Interviewer: The target is a response regulatory domain-containing protein from Bacteroidota.

Target sequence: MKTHTITQIDILIMEDNIFYNNLIAKTIHNFQQKPEIKNRFNLNVNQYTNPDECLKKAKEYNNQNIISIAFVDYYLGDGINGKHLVNLLVERNKNIKIVLMSQSEKVIEKTNVPMSESNRFVKILKHEYTPDICCTIIENYISNL

Starting minibinder: MSEEAKEYLATLSPEDAEAAEFILRSLSRMKGGDEEKTDRFVEILKKYSPETIKNLARNTKKN

Predicted starting complex, target first:
Amino acid sequence: MKTHTITQIDILIMEDNIFYNNLIAKTIHNFQQKPEIKNRFNLNVNQYTNPDECLKKAKEYNNQNIISIAFVDYYLGDGINGKHLVNLLVERNKNIKIVLMSQSEKVIEKTNVPMSESNRFVKILKHEYTPDICCTIIENYISNL
Amino acid sequence: MSEEAKEYLATLSPEDAEAAEFILRSLSRMKGGDEEKTDRFVEILKKYSPETIKNLARNTKKN
């Protein structure tokens, strides 16, 4: 029997399409149930479909380094609240990985992240296997802990 | 690994191929069988630039 301390990984999902949001969360939940993950990690998924609500909650995190990975709809980054959300998350969460999800292949080719922060940001396409790619990103993150 | 995946990886530089292979193996683990779904995952990765694939891969960041 293993009695090790379980490492808590806090994950944020900001996706306004509720079905797609839930699909990502469900896929992460299934990934967590794998024995090699479940015995070492607990993946706490914080889901938001409303960017204003997500931003309000992010402001409440004060000076805590709580969120490890954020999956954020790219088009939120074009709006004022989306930009504020990403900036606040990066400011308040020292080691956060920001994953921008977009339907546009053109968005994937371009980057507008700061050069010093380029490893903290990745842009991915939204398609039927995006939830699995999200789990690959989580797997890579925890492998580097 | 499927023959299509091997052909895809052969079209890439060694660095890009290493990153793509890491992602392909990870995706295969997510779906419970690496050989059955590898061709579909190759089609997906072909949509991404090599830079994006490297950013997804475990070996693109060291500290």
């Amino acid at each position: 029997m293993k009695t090790h301390t379980i490492t808590q990984i806090d994950i944020l999902i900001m996706e306004d399409n509720i079905f797609y949001n839930n699909l990502i969360a469900k896929t992460i939940h299934n990934f967590q149930q794998k024995p090699e993950i479940k015995n070492r990690f607990n993946l706490n998924v914080n889901q938001y479909t409303n960017p204003d609500e997500c931003l309000k909650k992010a402001k409440e995190y004060n000076n805590q380094n709580i969120i490890s990975i954020a999956f954020v709809d790219y088009y939120l980054g074009d709006g004022i609240n989306g930009k504020h959300l990403v900036n606040l998350l990066v400011e308040r969460n020292k080691n956060i990985k920001i994953v921008l999800m977009s339907q546009s292949e053109k968005v994937i080719e371009k980057t507008n992240v700061p050069m010093s922060e380029s490893n903290r940001f990745v842009k991915i396409l939204k398609h039927e296997y995006t939830p699995d790619i999200c789990c690959t990103i989580i797997e890579n993150y925890i492998s580097n802990l | 690994m499927s023959e299509e995946a091997k052909e895809y990886l052969a079209t890439l530089s060694p660095e890009d191929a290493e990153a793509a292979e890491f992602i392909l193996r990870s995706l295969s683990r997510m779906k419970g069988g690496d050989e059955e779904k590898t061709d579909r995952f190759v089609e997906i990765l072909k949509k991404y630039s090599p830079e994006t694939i490297k950013n997804l891969a475990r070996n693109t960041k060291k500290n």

Designer: All structures and outcomes here are computed predictions, not measurements.

Interviewer: The first candidate is p.Leu27Gln/p.Tyr48Leu. Binder Leu27 rests against target Asp132 and Ile133, while Tyr48 lies on target Leu125 and hydrogen-bonds to its backbone. What happens?

Designer: Computed binding drops sharply, with no reliable placement of the binder. Glutamine makes a hydrophobic contact polar, and leucine lacks tyrosine's hydroxyl, so either could be responsible.

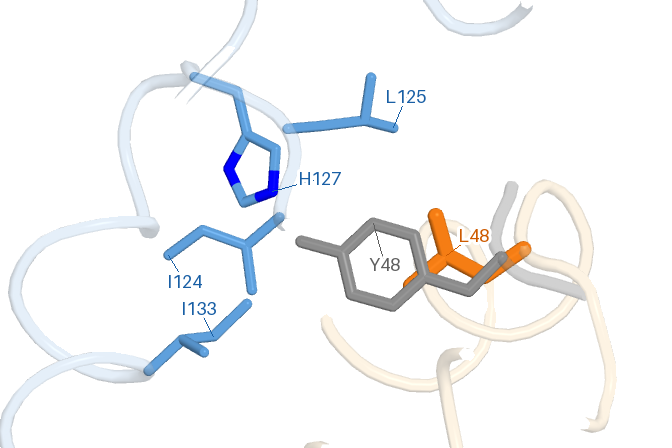
The p.Tyr48Leu variant overlaid on the earlier pose near target Ile124, Leu125, His127 and Ile133, with the old side chain gray, the new orange and target residues blue. Only one of the repeated predictions is pictured each time, with dashes for its possible hydrogen bonds; the text follows the consensus of the predictions, so the two can differ.

Interviewer: What about p.Arg29Lys? That arginine forms a salt bridge with target Glu139.

Designer: It is predicted to weaken binding greatly, leaving the pose uncertain. Lysine keeps the charge, so arginine's reach and broad guanidinium group probably matter.

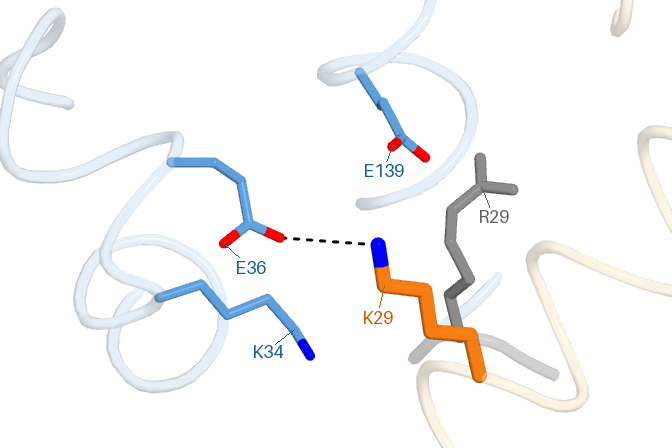
The p.Arg29Lys substitution with target Lys34, Glu36 and Glu139.

Interviewer: In p.Phe22Trp/p.Leu56Ile, the original phenylalanine touches target Asn140, and the leucine touches target Val122 and Ile137.

Designer: Computed binding goes up, making this the incumbent. Trp22 extends across target Thr136, Glu139 and Asn140, Ile56 keeps leucine's partners, and binder Arg58 gains a backbone hydrogen bond to target Asn144. The larger ring plausibly helps by covering more of the target helix, though neither substitution is isolated.

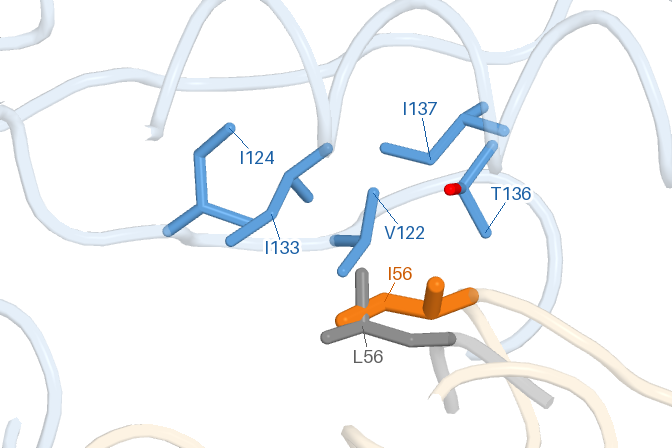
The p.Leu56Ile substitution among target Val122, Ile124, Ile133, Thr136 and Ile137.

Interviewer: And p.Ala57Val/p.Lys61Glu? Ala57 only grazes target Asn140, as Lys61 does target Ser143 and Asn144.

Designer: The pair is predicted to be neutral, so the incumbent stays. Val57 meets target Asn140 with packing and a backbone hydrogen bond, while Glu61 brushes target Asn95. Binder Asn55 and Arg58 lose hydrogen bonds to target Phe121 and Asn144, perhaps offsetting that gain.

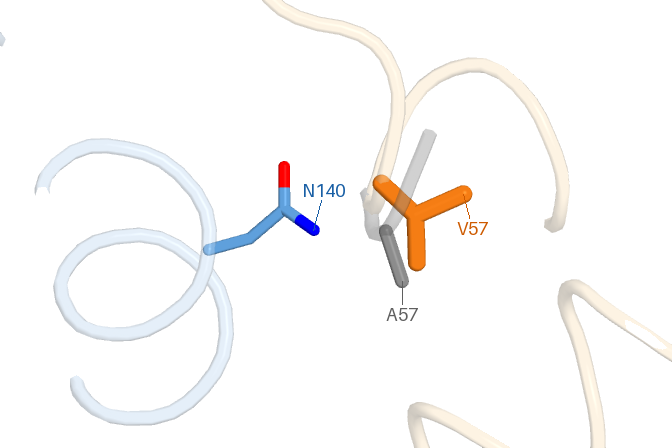
The p.Ala57Val substitution beside target Asn140.

Interviewer: How does p.Thr52Arg fare? The threonine, in the binder's fourth helix, makes scant contact with target Val122 and Lys123.

Designer: It is expected to be a much weaker binder, and no dependable pose emerges. Such slight original contacts don't explain the loss.

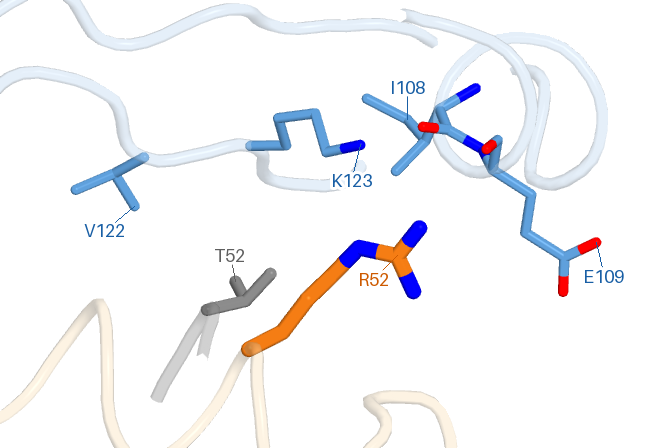
The p.Thr52Arg substitution near target Ile108, Glu109, Val122 and Lys123.

Interviewer: Take p.Ser26Leu/p.Asn55Glu. Ser26 hydrogen-bonds to target Thr136 and Glu139. Asn55 touches target Val122 and hydrogen-bonds with target Lys97, Ser118 and Phe121.

Designer: Computed binding falls steeply, and the binder docks differently. The Leu26 backbone now bonds to target Asn17, and Glu55 forms a salt bridge with target Lys26. Disrupting both polar networks probably disfavors the original site.

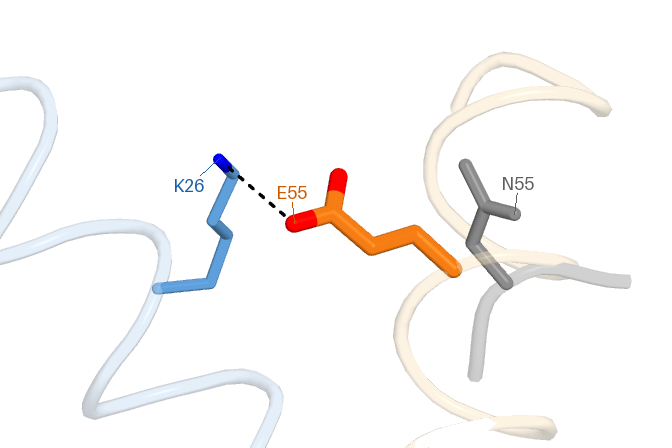
The p.Asn55Glu substitution near target Lys26, with the old binder overlaid on the new pose.

Interviewer: What of p.Trp22Tyr/p.Ala57Lys, replacing the ring across target Thr136, Glu139 and Asn140, and the alanine skimming Asn140?

Designer: That is predicted to be deleterious. Both new residues hydrogen-bond with target Asn140, but Tyr22 no longer covers target Thr136 or Glu139, and the binder's bonds to target Phe121 and Asn144 disappear. The smaller ring may be the cost.

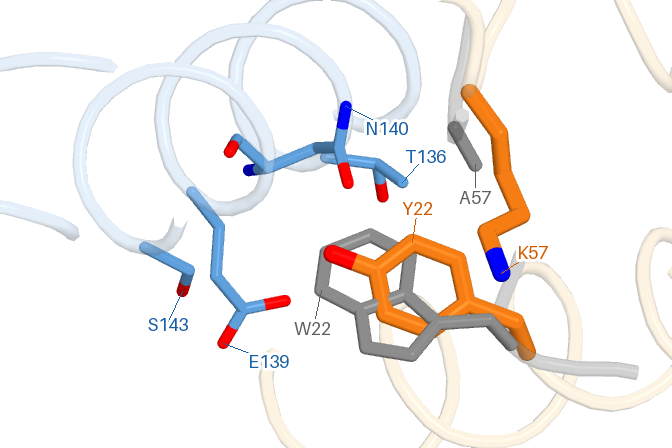
The p.Trp22Tyr/p.Ala57Lys substitutions with target Thr136, Glu139, Asn140 and Ser143.

Interviewer: Consider p.Ser26Arg/p.Ala57Val. Again, the serine bonds to target Thr136 and Glu139, and the alanine lies near target Asn140.

Designer: Predicted binding is far weaker. Arg26 forms a salt bridge with target Glu139 but abandons Thr136, while the Val57 backbone bonds to Asn140. Contacts with target Phe121, Leu125 and Asn144 also go. Since valine appeared in a neutral pair, the likelier problem is replacing a small, close-fitting serine with something bulky.

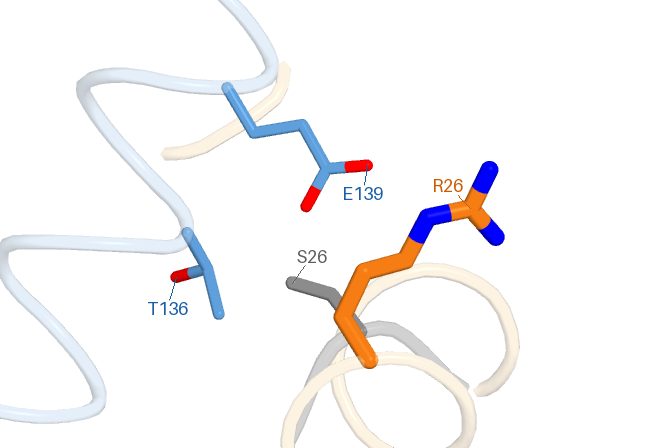
The p.Ser26Arg substitution with target Thr136 and Glu139.

Interviewer: In p.Ile23Gln/p.Asn55Trp, the isoleucine sits against target Thr136, and the asparagine holds that network around target Lys97, Ser118 and Phe121.

Designer: These are predicted to be strongly deleterious, with no trustworthy docking. Glutamine sacrifices nonpolar packing and tryptophan replaces a compact amide with bulk, but their effects can't be separated.

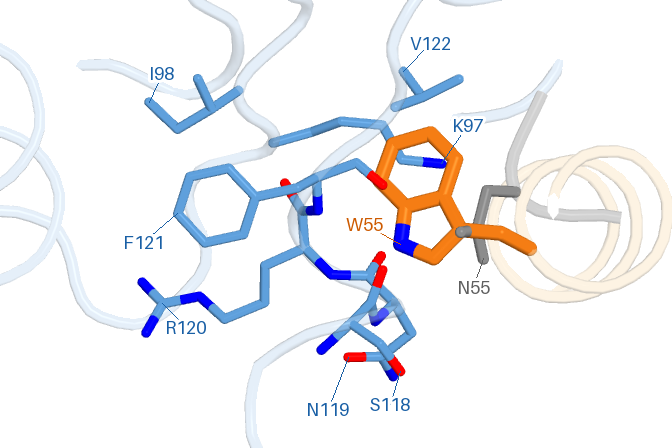
The p.Asn55Trp variant overlaid on the earlier pose, near target Lys97, Ile98 and Ser118 through Val122.

Interviewer: And p.Arg58Glu/p.Lys61Ala? The Arg58 backbone bonds to target Asn140 and Asn144, while Lys61 hardly reaches target Ser143 and Asn144.

Designer: Computed binding is essentially unchanged, and the incumbent remains. The Glu58 backbone bonds to target Lys97 instead, Ala61 grazes target Asn95 and Tyr141, and binder Asn55 releases target Phe121. Neither positive charge seems essential, perhaps because neither formed a salt bridge.

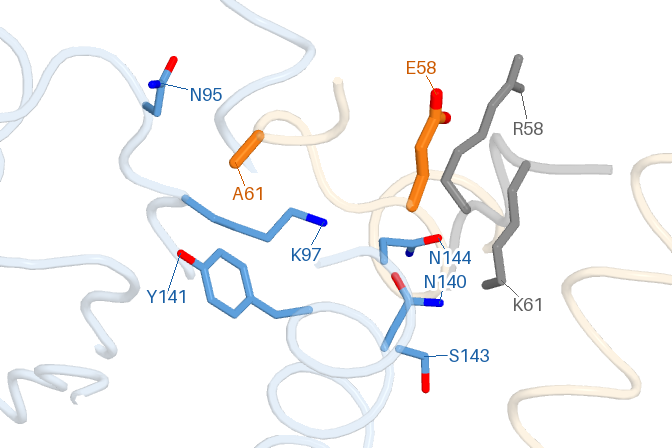
The p.Arg58Glu/p.Lys61Ala substitutions near target Asn95, Lys97, Asn140, Tyr141, Ser143 and Asn144.

Interviewer: What happens with p.Arg40Lys/p.Ala57Leu? Arg40 pairs with target Glu128 and leans on Tyr129, and Ala57 just brushes target Asn140.

Designer: The pair is predicted to strengthen binding and becomes the incumbent. Lys40 keeps target Tyr129 but loses the salt bridge. Leu57 settles against target Asn140 and bonds to it through the backbone. Binder Arg58 switches from target Asn144 to Lys97, and binder Asn55 loses its bond to target Phe121. Leucine may fill the space better, though valine made similar contacts without a net gain, so credit is uncertain.

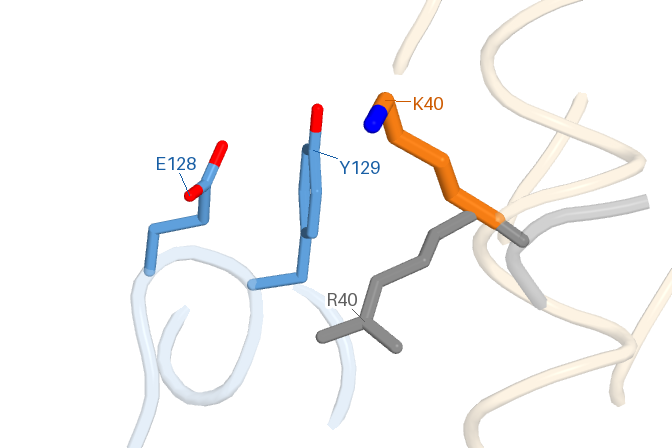
The p.Arg40Lys substitution with target Glu128 and Tyr129.

Interviewer: How about p.Met30Phe/p.Phe41Met? Met30 nestles among target Phe31, Asp132 and Cys135, and Phe41 meets target Tyr129.

Designer: A far weaker binder is expected, without a credible pose. A rigid ring may not fit where flexible methionine does, and position 41 gives up an aromatic pairing. Either could account for it.

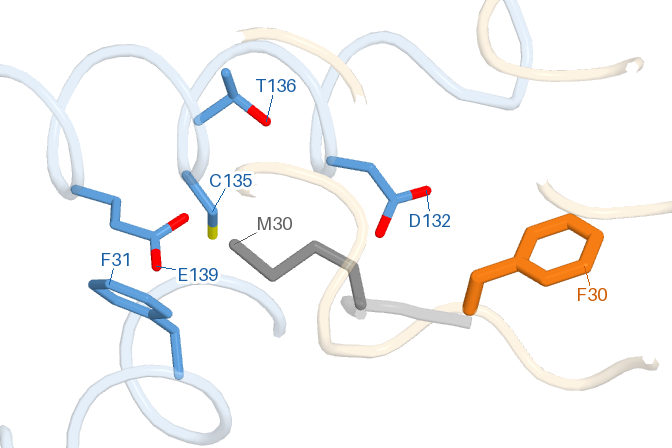
The p.Met30Phe variant overlaid on the earlier pose, near target Phe31, Asp132, Cys135, Thr136 and Glu139.

Interviewer: Now p.Thr52Arg on this incumbent, where the threonine still only skims target Val122 and Lys123.

Designer: This time it is predicted to be beneficial, and it is carried forward. Arg52 lies against target Ile108 and hydrogen-bonds to its backbone. Neighboring contacts shift: binder Asn59 engages target Asn119 and Phe121, and binder Thr60 reaches target Ile137, while binder Asn55 and Arg58 release target Lys97, and Asn55 leaves Val122. Only p.Arg40Lys/p.Ala57Leu distinguishes this from the earlier attempt, so they may let the helix sit in a way that accommodates arginine.

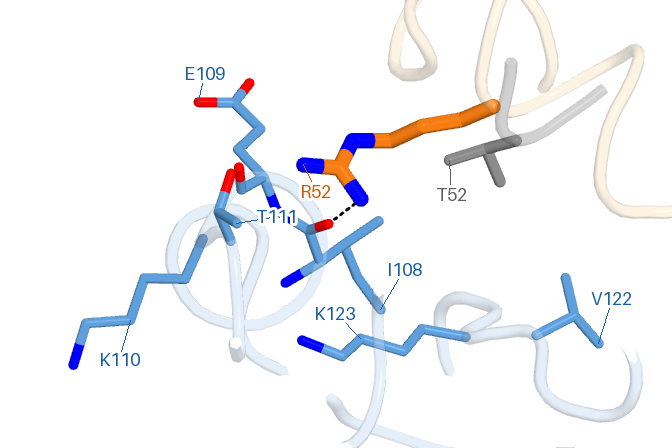
The p.Thr52Arg substitution near target Ile108 through Thr111, Val122 and Lys123.

Interviewer: What about p.Trp22Tyr/p.Ile53Leu? Trp22 spans target Thr136, Glu139 and Asn140, while Ile53 has no consistent partner on the target.

Designer: Computed binding goes down. Tyr22 retains only target Asn140, Leu53 finds no lasting contact, and binder Tyr48 comes away from target Ile108. Both tyrosine candidates lose the same coverage, suggesting that tryptophan's breadth matters.

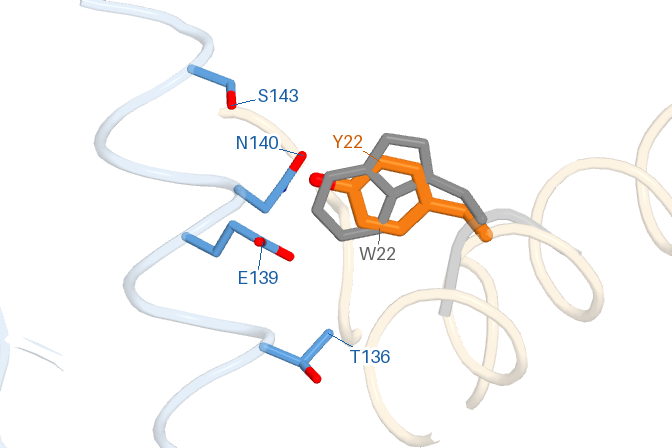
The p.Trp22Tyr substitution with target Thr136, Glu139, Asn140 and Ser143.

Interviewer: And p.Lys40Gln/p.Phe41His, where both original residues press against target Tyr129?

Designer: They are predicted to weaken binding. Both replacements still touch that tyrosine, and Gln40 adds a hydrogen bond. Binder Asn55 regains target Phe121, but binder Asn59 and Thr60 lose their recent gains. Histidine, smaller and more polar than phenylalanine, may be a poorer partner for the ring.

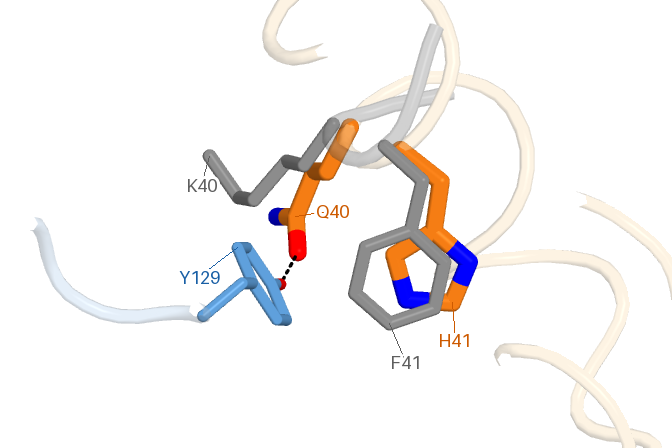
The p.Lys40Gln/p.Phe41His substitutions around target Tyr129.

Interviewer: In p.Ile23Leu/p.Lys62Gln, the isoleucine contacts target Thr136, and the lysine lies along target Tyr141 and Leu145.

Designer: This is expected to be a weaker binder. Gln62 keeps lysine's partners, but Leu23 scarcely reaches target Thr136, suggesting isoleucine's branching fits better. Binder Trp22 loses target Glu139 and binder Lys47 loses target Glu105 and Leu125, which gains at binder Met30, Lys31 and Tyr48 apparently don't offset.

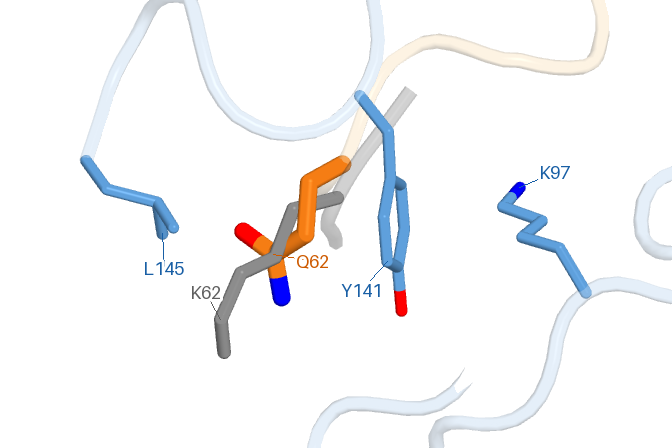
The p.Lys62Gln substitution near target Lys97, Tyr141 and Leu145.

Interviewer: Which design comes out best?

Designer: The one carrying p.Phe22Trp/p.Arg40Lys/p.Thr52Arg/p.Leu56Ile/p.Ala57Leu. It is predicted to bind far more strongly than the starting design, with a confidently modelled interface.

Final sequence: MSEEAKEYLATLSPEDAEAAEWILRSLSRMKGGDEEKTDKFVEILKKYSPERIKNILRNTKKN

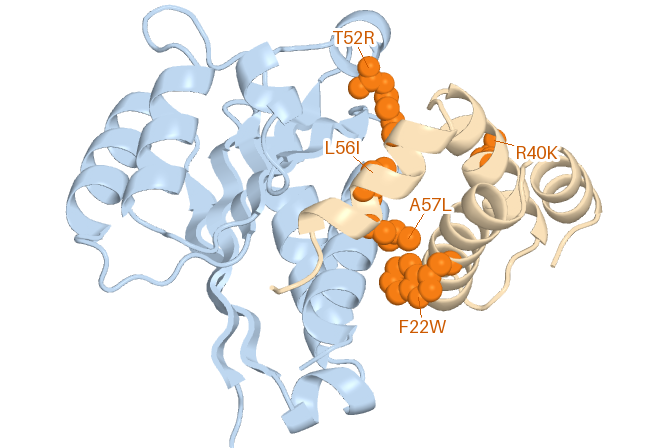
The final complex, with the target pale blue, the binder pale orange and side chains that differ from the start as orange spheres.

Interviewer: What does this target want from a binder?

Designer: The predictions favor a close fit between the binder's second helix and the target helix from Asp132 to Asn140. That means a broad ring at binder position 22, hydrophobic Ile23 and Leu27, a small hydrogen-bonding Ser26, flexible Met30, and Arg29 facing target Glu139.

They also favor binder Phe41 against target Tyr129, and binder Tyr48 bonding to the backbone of target Leu125. In the fourth helix, they favor aliphatic side chains at 56 and 57, against target Ile137 and Asn140, and arginine at 52 reaching target Ile108, though only with Lys40 and Leu57 present. Binder positions 58 and 61 looked tolerant when varied.

They disfavor lysine at 29 and, on the evidence of paired substitutions, bulk at 26, a smaller ring at 22, glutamine at 23 or 27, and replacing Met30, Phe41, Tyr48 or Asn55. A new salt bridge or hydrogen bond is no assurance of stronger predicted binding when it costs existing packing.